Q: The target is peptide deformylase from Alphaproteobacteria: MRGGRKGCGAGTPPAGVFWEQRRGRRIAICGRLDYVKGMTKRTILIHPDPRLKAIAAAVEDSGDDLRALAEDMLETMYHAPGIGLAAPQIGIGQRLIVMDCVKEEGEAPRPLAMLNPRVIAASDETSVYEEGCLSIPDQYADVTRPAEVEVAWMDVDGSAKSEVFTGLWATCVQHEIDHLDGKLFIDYLKPLKRQMITRKMQKLKRELARP

The starting binder is a nanobody: QVQLQESGGGLVQAGGSLTLSCAVSGLTDKINFMGWFRQAPGKEREFVAAINTFPDKTYYTDSVKGRFTISRDNAKNTVFLQMNSLKPEDTAVYYCAAKYFGTWGSPLRPKNYDYWGQGTQVTVSS

Co-folded model of the target and the binder:
Amino acid sequence: MRGGRKGCGAGTPPAGVFWEQRRGRRIAICGRLDYVKGMTKRTILIHPDPRLKAIAAAVEDSGDDLRALAEDMLETMYHAPGIGLAAPQIGIGQRLIVMDCVKEEGEAPRPLAMLNPRVIAASDETSVYEEGCLSIPDQYADVTRPAEVEVAWMDVDGSAKSEVFTGLWATCVQHEIDHLDGKLFIDYLKPLKRQMITRKMQKLKRELARP
Amino acid sequence: QVQLQESGGGLVQAGGSLTLSCAVSGLTDKINFMGWFRQAPGKEREFVAAINTFPDKTYYTDSVKGRFTISRDNAKNTVFLQMNSLKPEDTAVYYCAAKYFGTWGSPLRPKNYDYWGQGTQVTVSS
Repeated sequence: MRGGRKGCGAGTPPAGVFWEQRRGRRIAICGRLDYVKGMTKRTILIHPDPRLKAIAAAVEDSGDDLRALAEDMLETMYHAPGIGLAAPQIGIGQRLIVMDCVKEEGEAPRPLAMLNPRVIAASDETSVYEEGCLSIPDQYADVTRPAEVEVAWMDVDGSAKSEVFTGLWATCVQHEIDHLDGKLFIDYLKPLKRQMITRKMQKLKRELARP
Repeated sequence: QVQLQESGGGLVQAGGSLTLSCAVSGLTDKINFMGWFRQAPGKEREFVAAINTFPDKTYYTDSVKGRFTISRDNAKNTVFLQMNSLKPEDTAVYYCAAKYFGTWGSPLRPKNYDYWGQGTQVTVSS
């Protein structure tokens, strides 16, 4: 159980086929797709929720439990669907994020799982992306961030990694690291707009709570 | 590659109806929105309607709410736009578009869509 899966690419289920994989088998994250008992889709928390505003605890060791959590998070992200997910969004107060920002049809997926990610360098140049969040459904806003960042992290196999991210990947990794510090993309907006979005989410949560 | 082909455009009298179809080939599980946009002469391409591939949420620009309905038939990989109570101001080239998955970027903005059809002309006469 201590062996890590390395270098695996897991396909994103087709939008039209997504439903059947939920019923029968989980998607393997490793490139080895033989018979595997399923990974569990996790419930994504909806803003406001105090767990989304808490600072996540550093992860000290990699291991099978964290690798399984990362696999659950990737499955949850893909099925939502999304391009990034942080552990606080599923109620886990640990510094773990997952991402896959590959957009081009025909390119292989590139799932990343990062333990203790941190920005170690950021460009002066900025870019603007219209961001959304799985924890803030149907709300979008332009957010300005450094256009390029170097991020250091621990892989789920325990190895130290770093990489310079640009484009959508740069924005996504910064967005997901913000979640670990209790920051949401709406925290970059003017207070009135943030409050309006929060009221919409409170209404949604009341609707979802009805029998 | 994802390819989109619109059909069903034409000339119609004000108050009439048309159904636009968008045949989708090469569709992958990475597409989370299908949208309809339109461009009138001398104007920028504007949002008309979009549908999330799951959980089937729909979006409409205000000027078409209650008149237009977006739908899809997953078995045929086809997206439809039912246009009722057509007005002369609905005259435009209508484009089908597909967006890769993610919560990022509003389905209301053309710049967030990755694949586009060639368009079909809709003309509404007085």

Where do they meet?

A: All structures and outcomes here are computed predictions, with no experimental measurement behind them. Numbering runs sequentially along each chain, without an antibody scheme.

The binder's CDR3 loop sets W104 in a pocket lined by target I83, E131, L168, T171, C172 and H175, then runs alongside the strand carrying target E130. CDR2 reaches target D138 on a nearby loop. Each trial changes the best binder so far, called the parent, and is compared with it.

Q: What happens with D29S in CDR1, plus F101R and W104T in CDR3?

A: Together they are expected to hurt. In the parent, D29 lies against target P14, F101 covers target P81, G82 and I83, and W104 fills the pocket. The variant has no reliable pose. Losing both aromatic side chains is a plausible cause, but no change is isolated.

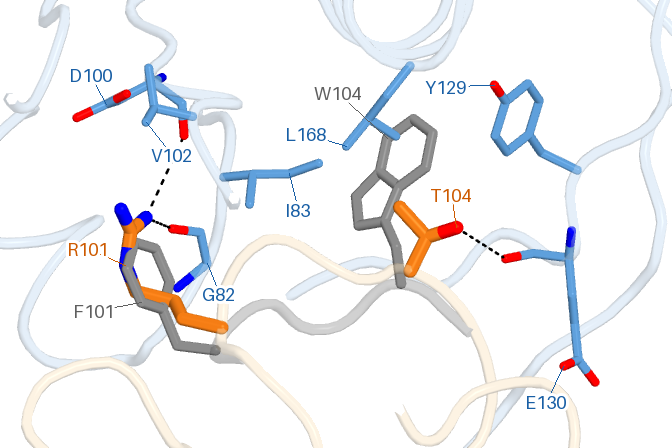
W104T and F101R near target G82, I83 and L168, with old side chains gray, new ones orange and target residues blue. Here and below, any dashes link polar atoms that lie close in one sampled model; the discussion ignores those that don't recur across predictions.

Q: And R109Y in CDR3?

A: It is expected to hurt. Binder R109 forms salt bridges with target E130 and D142, while the tyrosine variant cannot be placed with confidence. A neutral ring probably serves this acidic patch poorly.

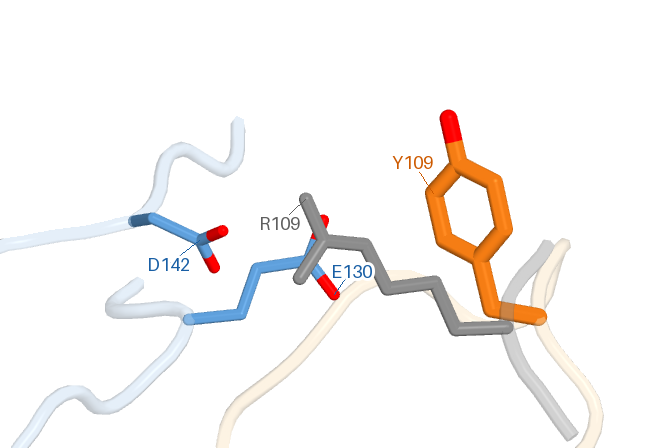
R109Y beside target E130 and D142.

Q: What about Y59R in CDR2, with F101W and G105H in CDR3?

A: This trial is also expected to hurt. The parent's Y59 hydrogen-bonds to target D138, F101 rests on the target's P81 loop, and G105 makes a backbone-to-backbone hydrogen bond with target E130. The new pose is uncertain. Added bulk may crowd CDR3, though the effects cannot be separated.

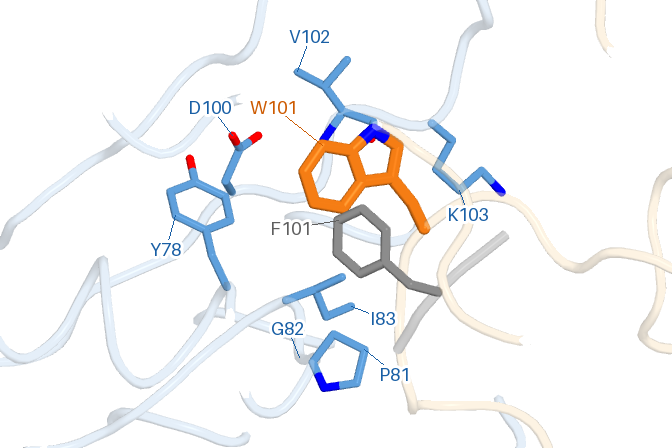
F101W near target Y78, P81, G82 and I83.

Q: How does T103N in CDR3 fare?

A: It is expected to help, and becomes the parent. Neither side chain touches the target consistently, so direct contacts don't explain the gain. The binder shifts, bringing its W104 against target G132, while its K57 stops packing against target D138.

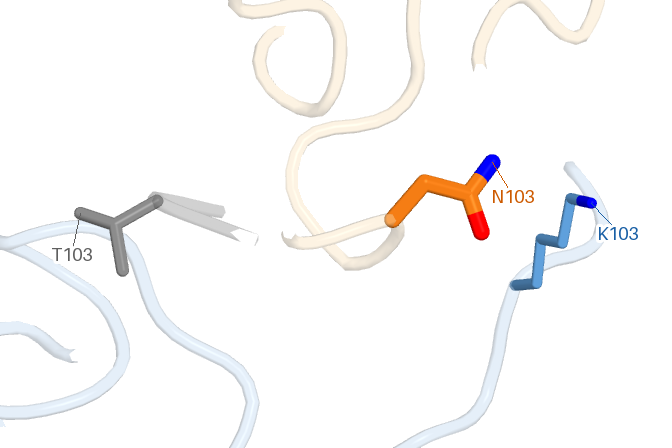
T103N near target K103, with the old binder laid onto the new pose.

Q: What does N103F do at that position?

A: Little difference is expected, so asparagine stays. The ring only grazes target I83, and binder Y100 gains packing against target E105 as the pose moves.

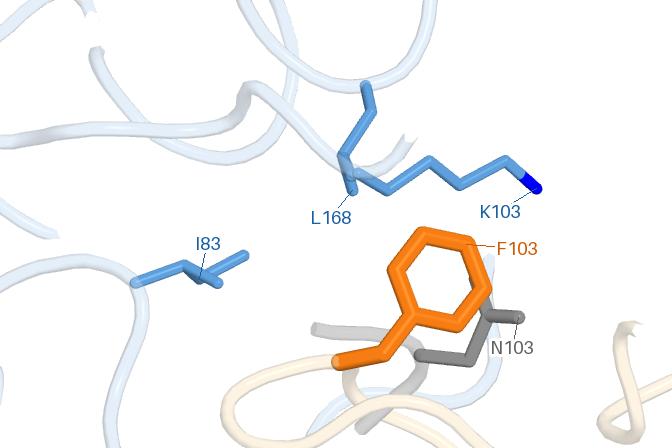
N103F near target I83, K103 and L168.

Q: And T28S in CDR1?

A: The change is expected to be neutral and is not kept. Threonine's hydrogen bond to target E105 gives way to a faint contact in a shifted pose, suggesting that this bond contributes little.

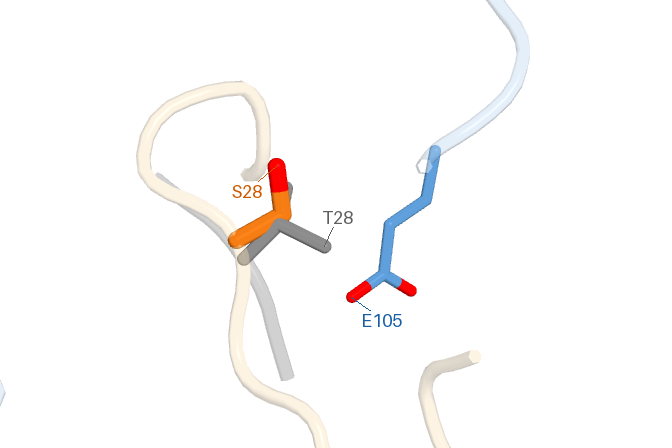
T28S beside target E105.

Q: What about N103W?

A: It is expected to neither help nor hurt, and the parent stands. Where asparagine has no steady partner, tryptophan lies against target G82, G132, C133 and L134. However, the binder moves and its W104 loses target G132. More contact need not mean a better design.

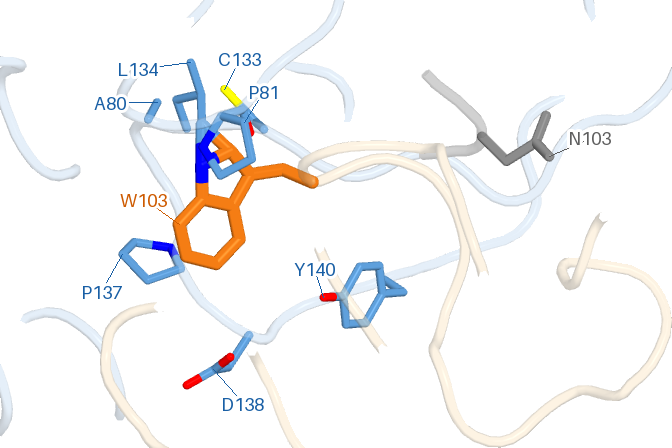
N103W near target P81, C133 and L134, with the old binder laid onto the new pose.

Q: Suppose F54R in CDR2 comes with W104M and G105P?

A: The combination is expected to hurt, leaving no dependable pose. The parent's F54 has no consistent contact, but W104 occupies the pocket and G105 bonds to target E130. Methionine gives up the ring, and proline restricts the backbone and lacks an amide hydrogen. Either could contribute.

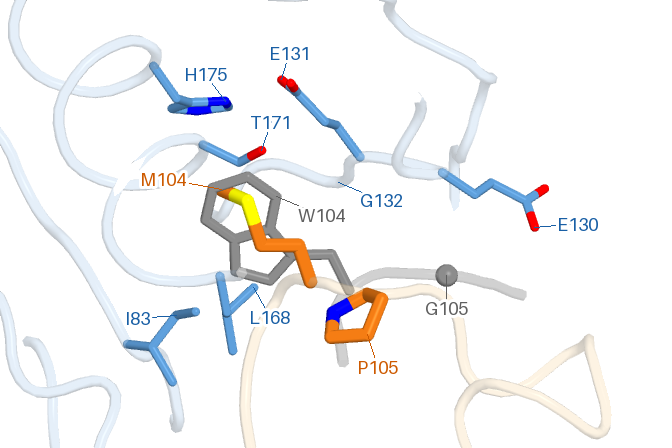
W104M and G105P near target I83, E130 and H175.

Q: And W104H alone?

A: That is expected to hurt badly. Tryptophan contacts target I83, E131, G132, C172 and H175, whereas the histidine variant finds no convincing placement. Its ring is probably too small and polar for this pocket.

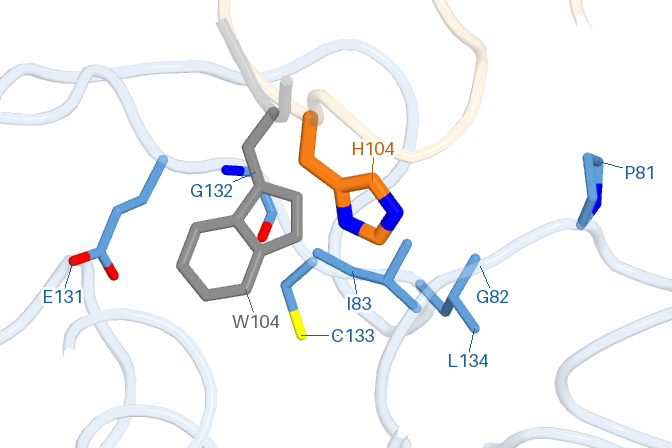
W104H near target I83, E131 and G132.

Q: What does G105L do?

A: It is expected to hurt a great deal. Glycine holds the binder's backbone against that of target E130, and with leucine the pose is unresolved. There may be no room for a large side chain, or the loop may need glycine's flexibility.

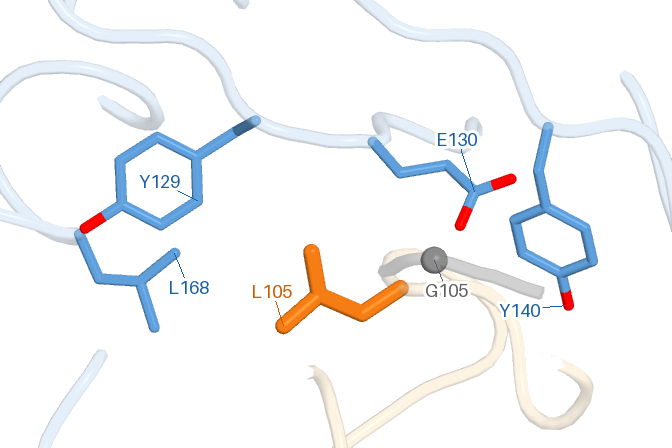
G105L near target Y129, E130 and Y140.

Q: How about W104F?

A: This change is expected to help greatly, and is carried forward. Phenylalanine keeps the parent's pocket contacts and also reaches target L168 and T171. As the pose adjusts, binder N103 settles against target G82 and hydrogen-bonds to the backbone of I83 and G132, while binder F101 loses target I83. The compact, nonpolar ring may let the whole loop seat better.

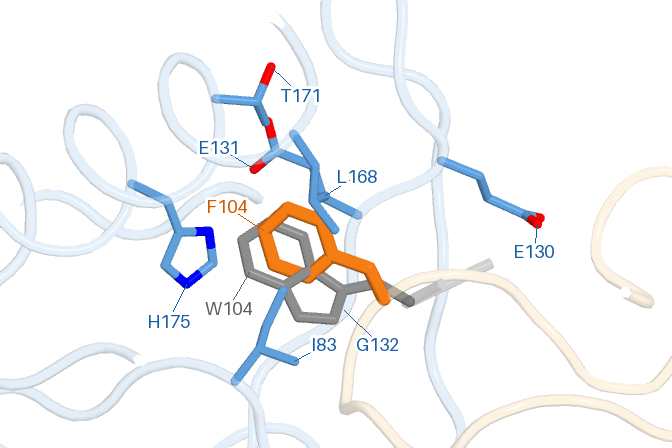
W104F among target I83, G132, L168, T171 and H175.

Q: And F104Y?

A: No real change is expected, so phenylalanine remains. Tyrosine keeps most of the packing, loses target C172, and hydrogen-bonds to target H175 instead of packing against it. Binder N103 loses its backbone-to-backbone bond with target G132, so gains and losses may cancel.

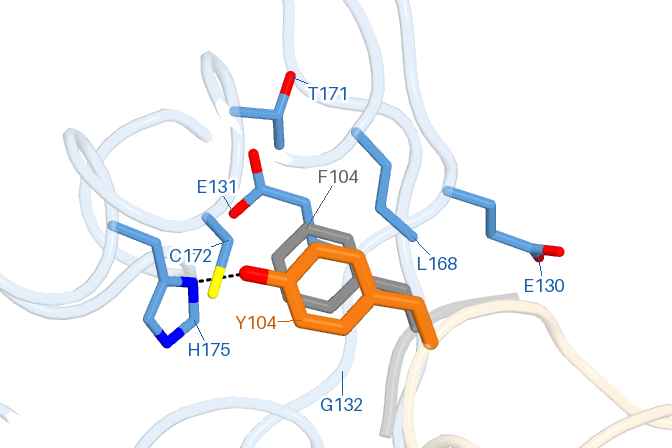
F104Y among target G132, C172 and H175.

Q: What happens with K57Y in CDR2?

A: It is expected to hurt substantially. Lysine's salt bridge with target D138 becomes simple packing. The shifted binder gains packing through N32, Y59 and F101, but its Y100 loses a hydrogen bond to the backbone of target E105. The charge pair seems to matter more than the added surface.

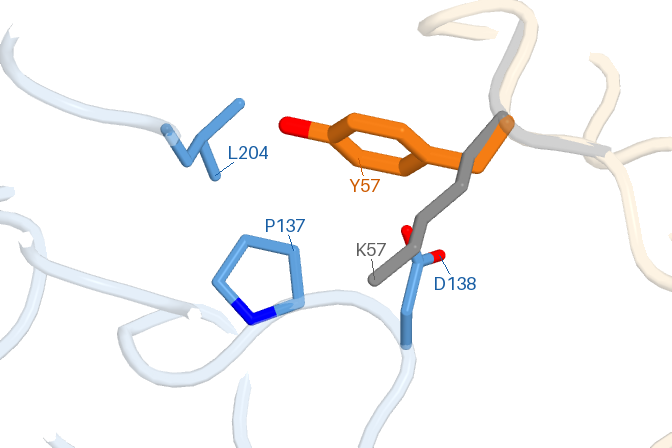
K57Y near target P137 and D138, with the old binder laid onto the new pose.

Q: And G105M?

A: Methionine is expected to hurt severely. The parent's backbone bond to target E130 gives way to an uncertain pose. Even an unbranched, flexible side chain fares poorly, which again suggests tight space or a backbone shape suited to glycine.

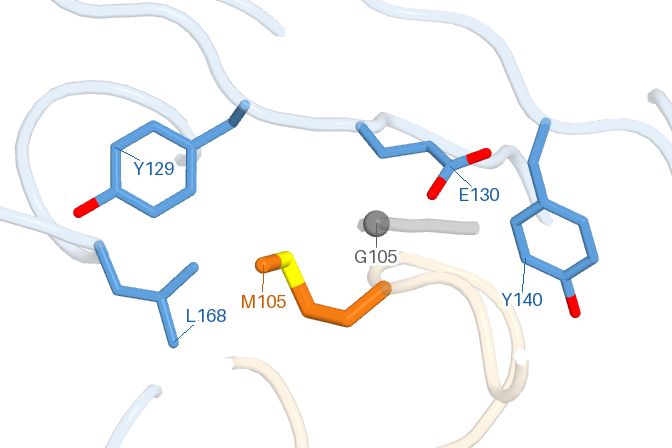
G105M near target Y129, E130 and Y140.

Q: What about K30R in CDR1, with G102F and N103W in CDR3?

A: This set is expected to hurt greatly, and yields no trustworthy pose. The parent's K30 has no steady contact, and G102 skims target P81, G82 and I83. Its N103 now packs against target G82 and L134 and bonds to the target backbone. Tryptophan, tolerated earlier, may therefore displace more, or the neighbouring new rings may crowd the loop.

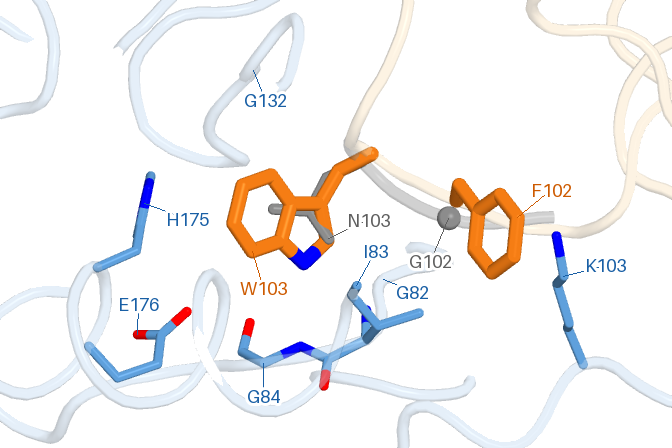
N103W and G102F near target G82, I83 and G132.

Q: And K30R with P55R in CDR2 and G102S?

A: Together they are expected to help, giving a new parent. From positions that lacked steady contacts, binder R30 brushes target V102 and P109, and R55 brushes target A80. Binder S102, like glycine, lightly touches target P81 and I83. The pose shifts, and binder F54 gains target P81 while N103 loses its backbone-to-backbone bond with target G132. These contacts offer no clear explanation, and no single change can take the credit.

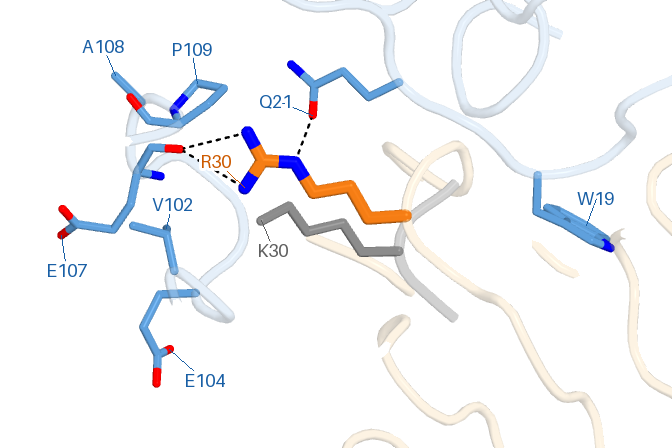
K30R near target V102, E104 and P109.

Q: How do D29E, R109A and Y115D fare?

A: They are expected to hurt considerably, with no reliable pose. The parent's D29 now has no stable partner, and Y115 in CDR3 only grazes target E105. Removing R109's salt bridges with target E130 and D142 is a likely contributor, though a new negative charge near target E105 could matter too.

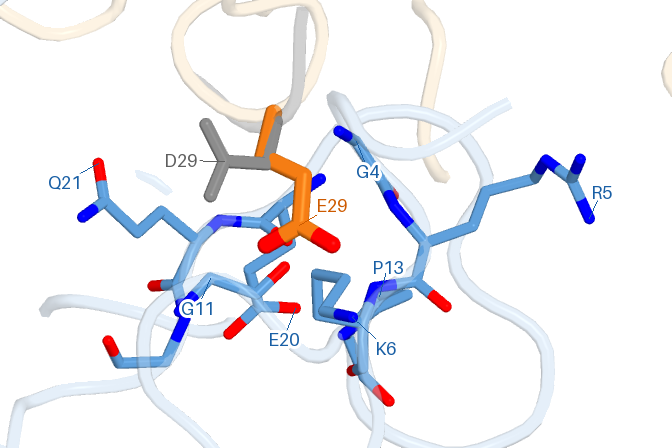
D29E near target R5, K6 and R22, with the variant laid onto the earlier design's pose.

Q: What does S106V in CDR3 do?

A: It is expected to hurt sharply. The pose shifts, yet valine keeps serine's backbone hydrogen bond to target E130 and its packing against target Y140, and adds packing against E130. The contacts don't account for the loss.

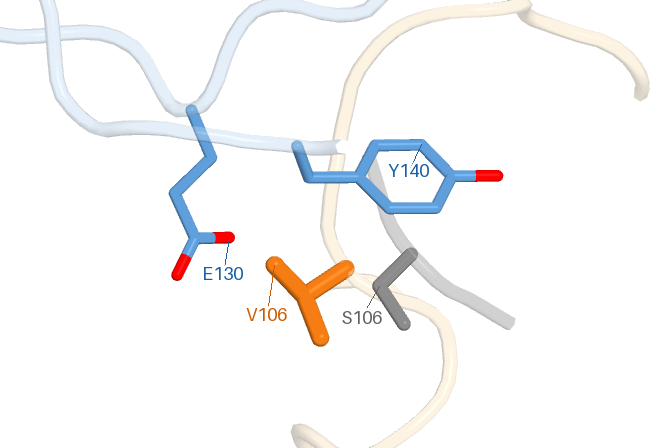
S106V beside target E130 and Y140.

Q: Which design comes out best?

A: The one carrying K30R, P55R, G102S, T103N and W104F: QVQLQESGGGLVQAGGSLTLSCAVSGLTDRINFMGWFRQAPGKEREFVAAINTFRDKTYYTDSVKGRFTISRDNAKNTVFLQMNSLKPEDTAVYYCAAKYFSNFGSPLRPKNYDYWGQGTQVTVSS

Together these changes are expected to help greatly relative to the start, although confidence in the predicted interface is moderate.

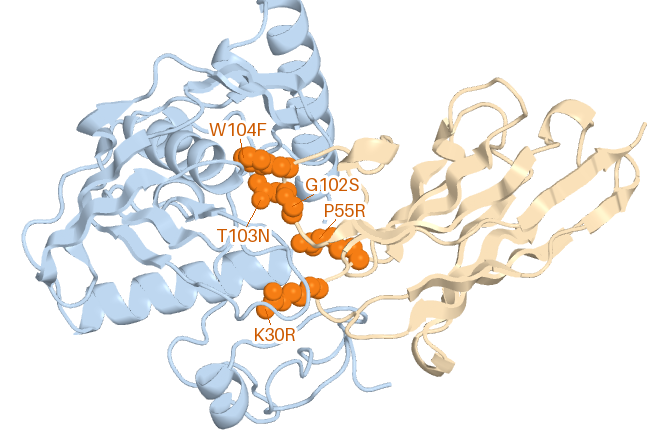
The final complex, with the target pale blue, the binder pale orange and side chains that differ from the start as orange spheres.

Q: What does this target want from a binder?

A: The predictions favor an interface carried by CDR3, with phenylalanine or tyrosine at binder position 104 filling the pocket around target I83, L168 and H175. Beside it, binder N103 supplies hydrogen bonds to the target backbone, and F101 covers the target's P81 loop. Position 102 stays small, although it and F101 are only varied alongside other changes.

Along the target's E130 strand, they favor binder G105 and S106. They also favor positive charge facing the target's acids, with binder K57 opposite D138 and binder R109 opposite E130 and D142. They argue against histidine at 104, bulk at 105, valine at 106, and trading either salt-bridging residue for a neutral ring.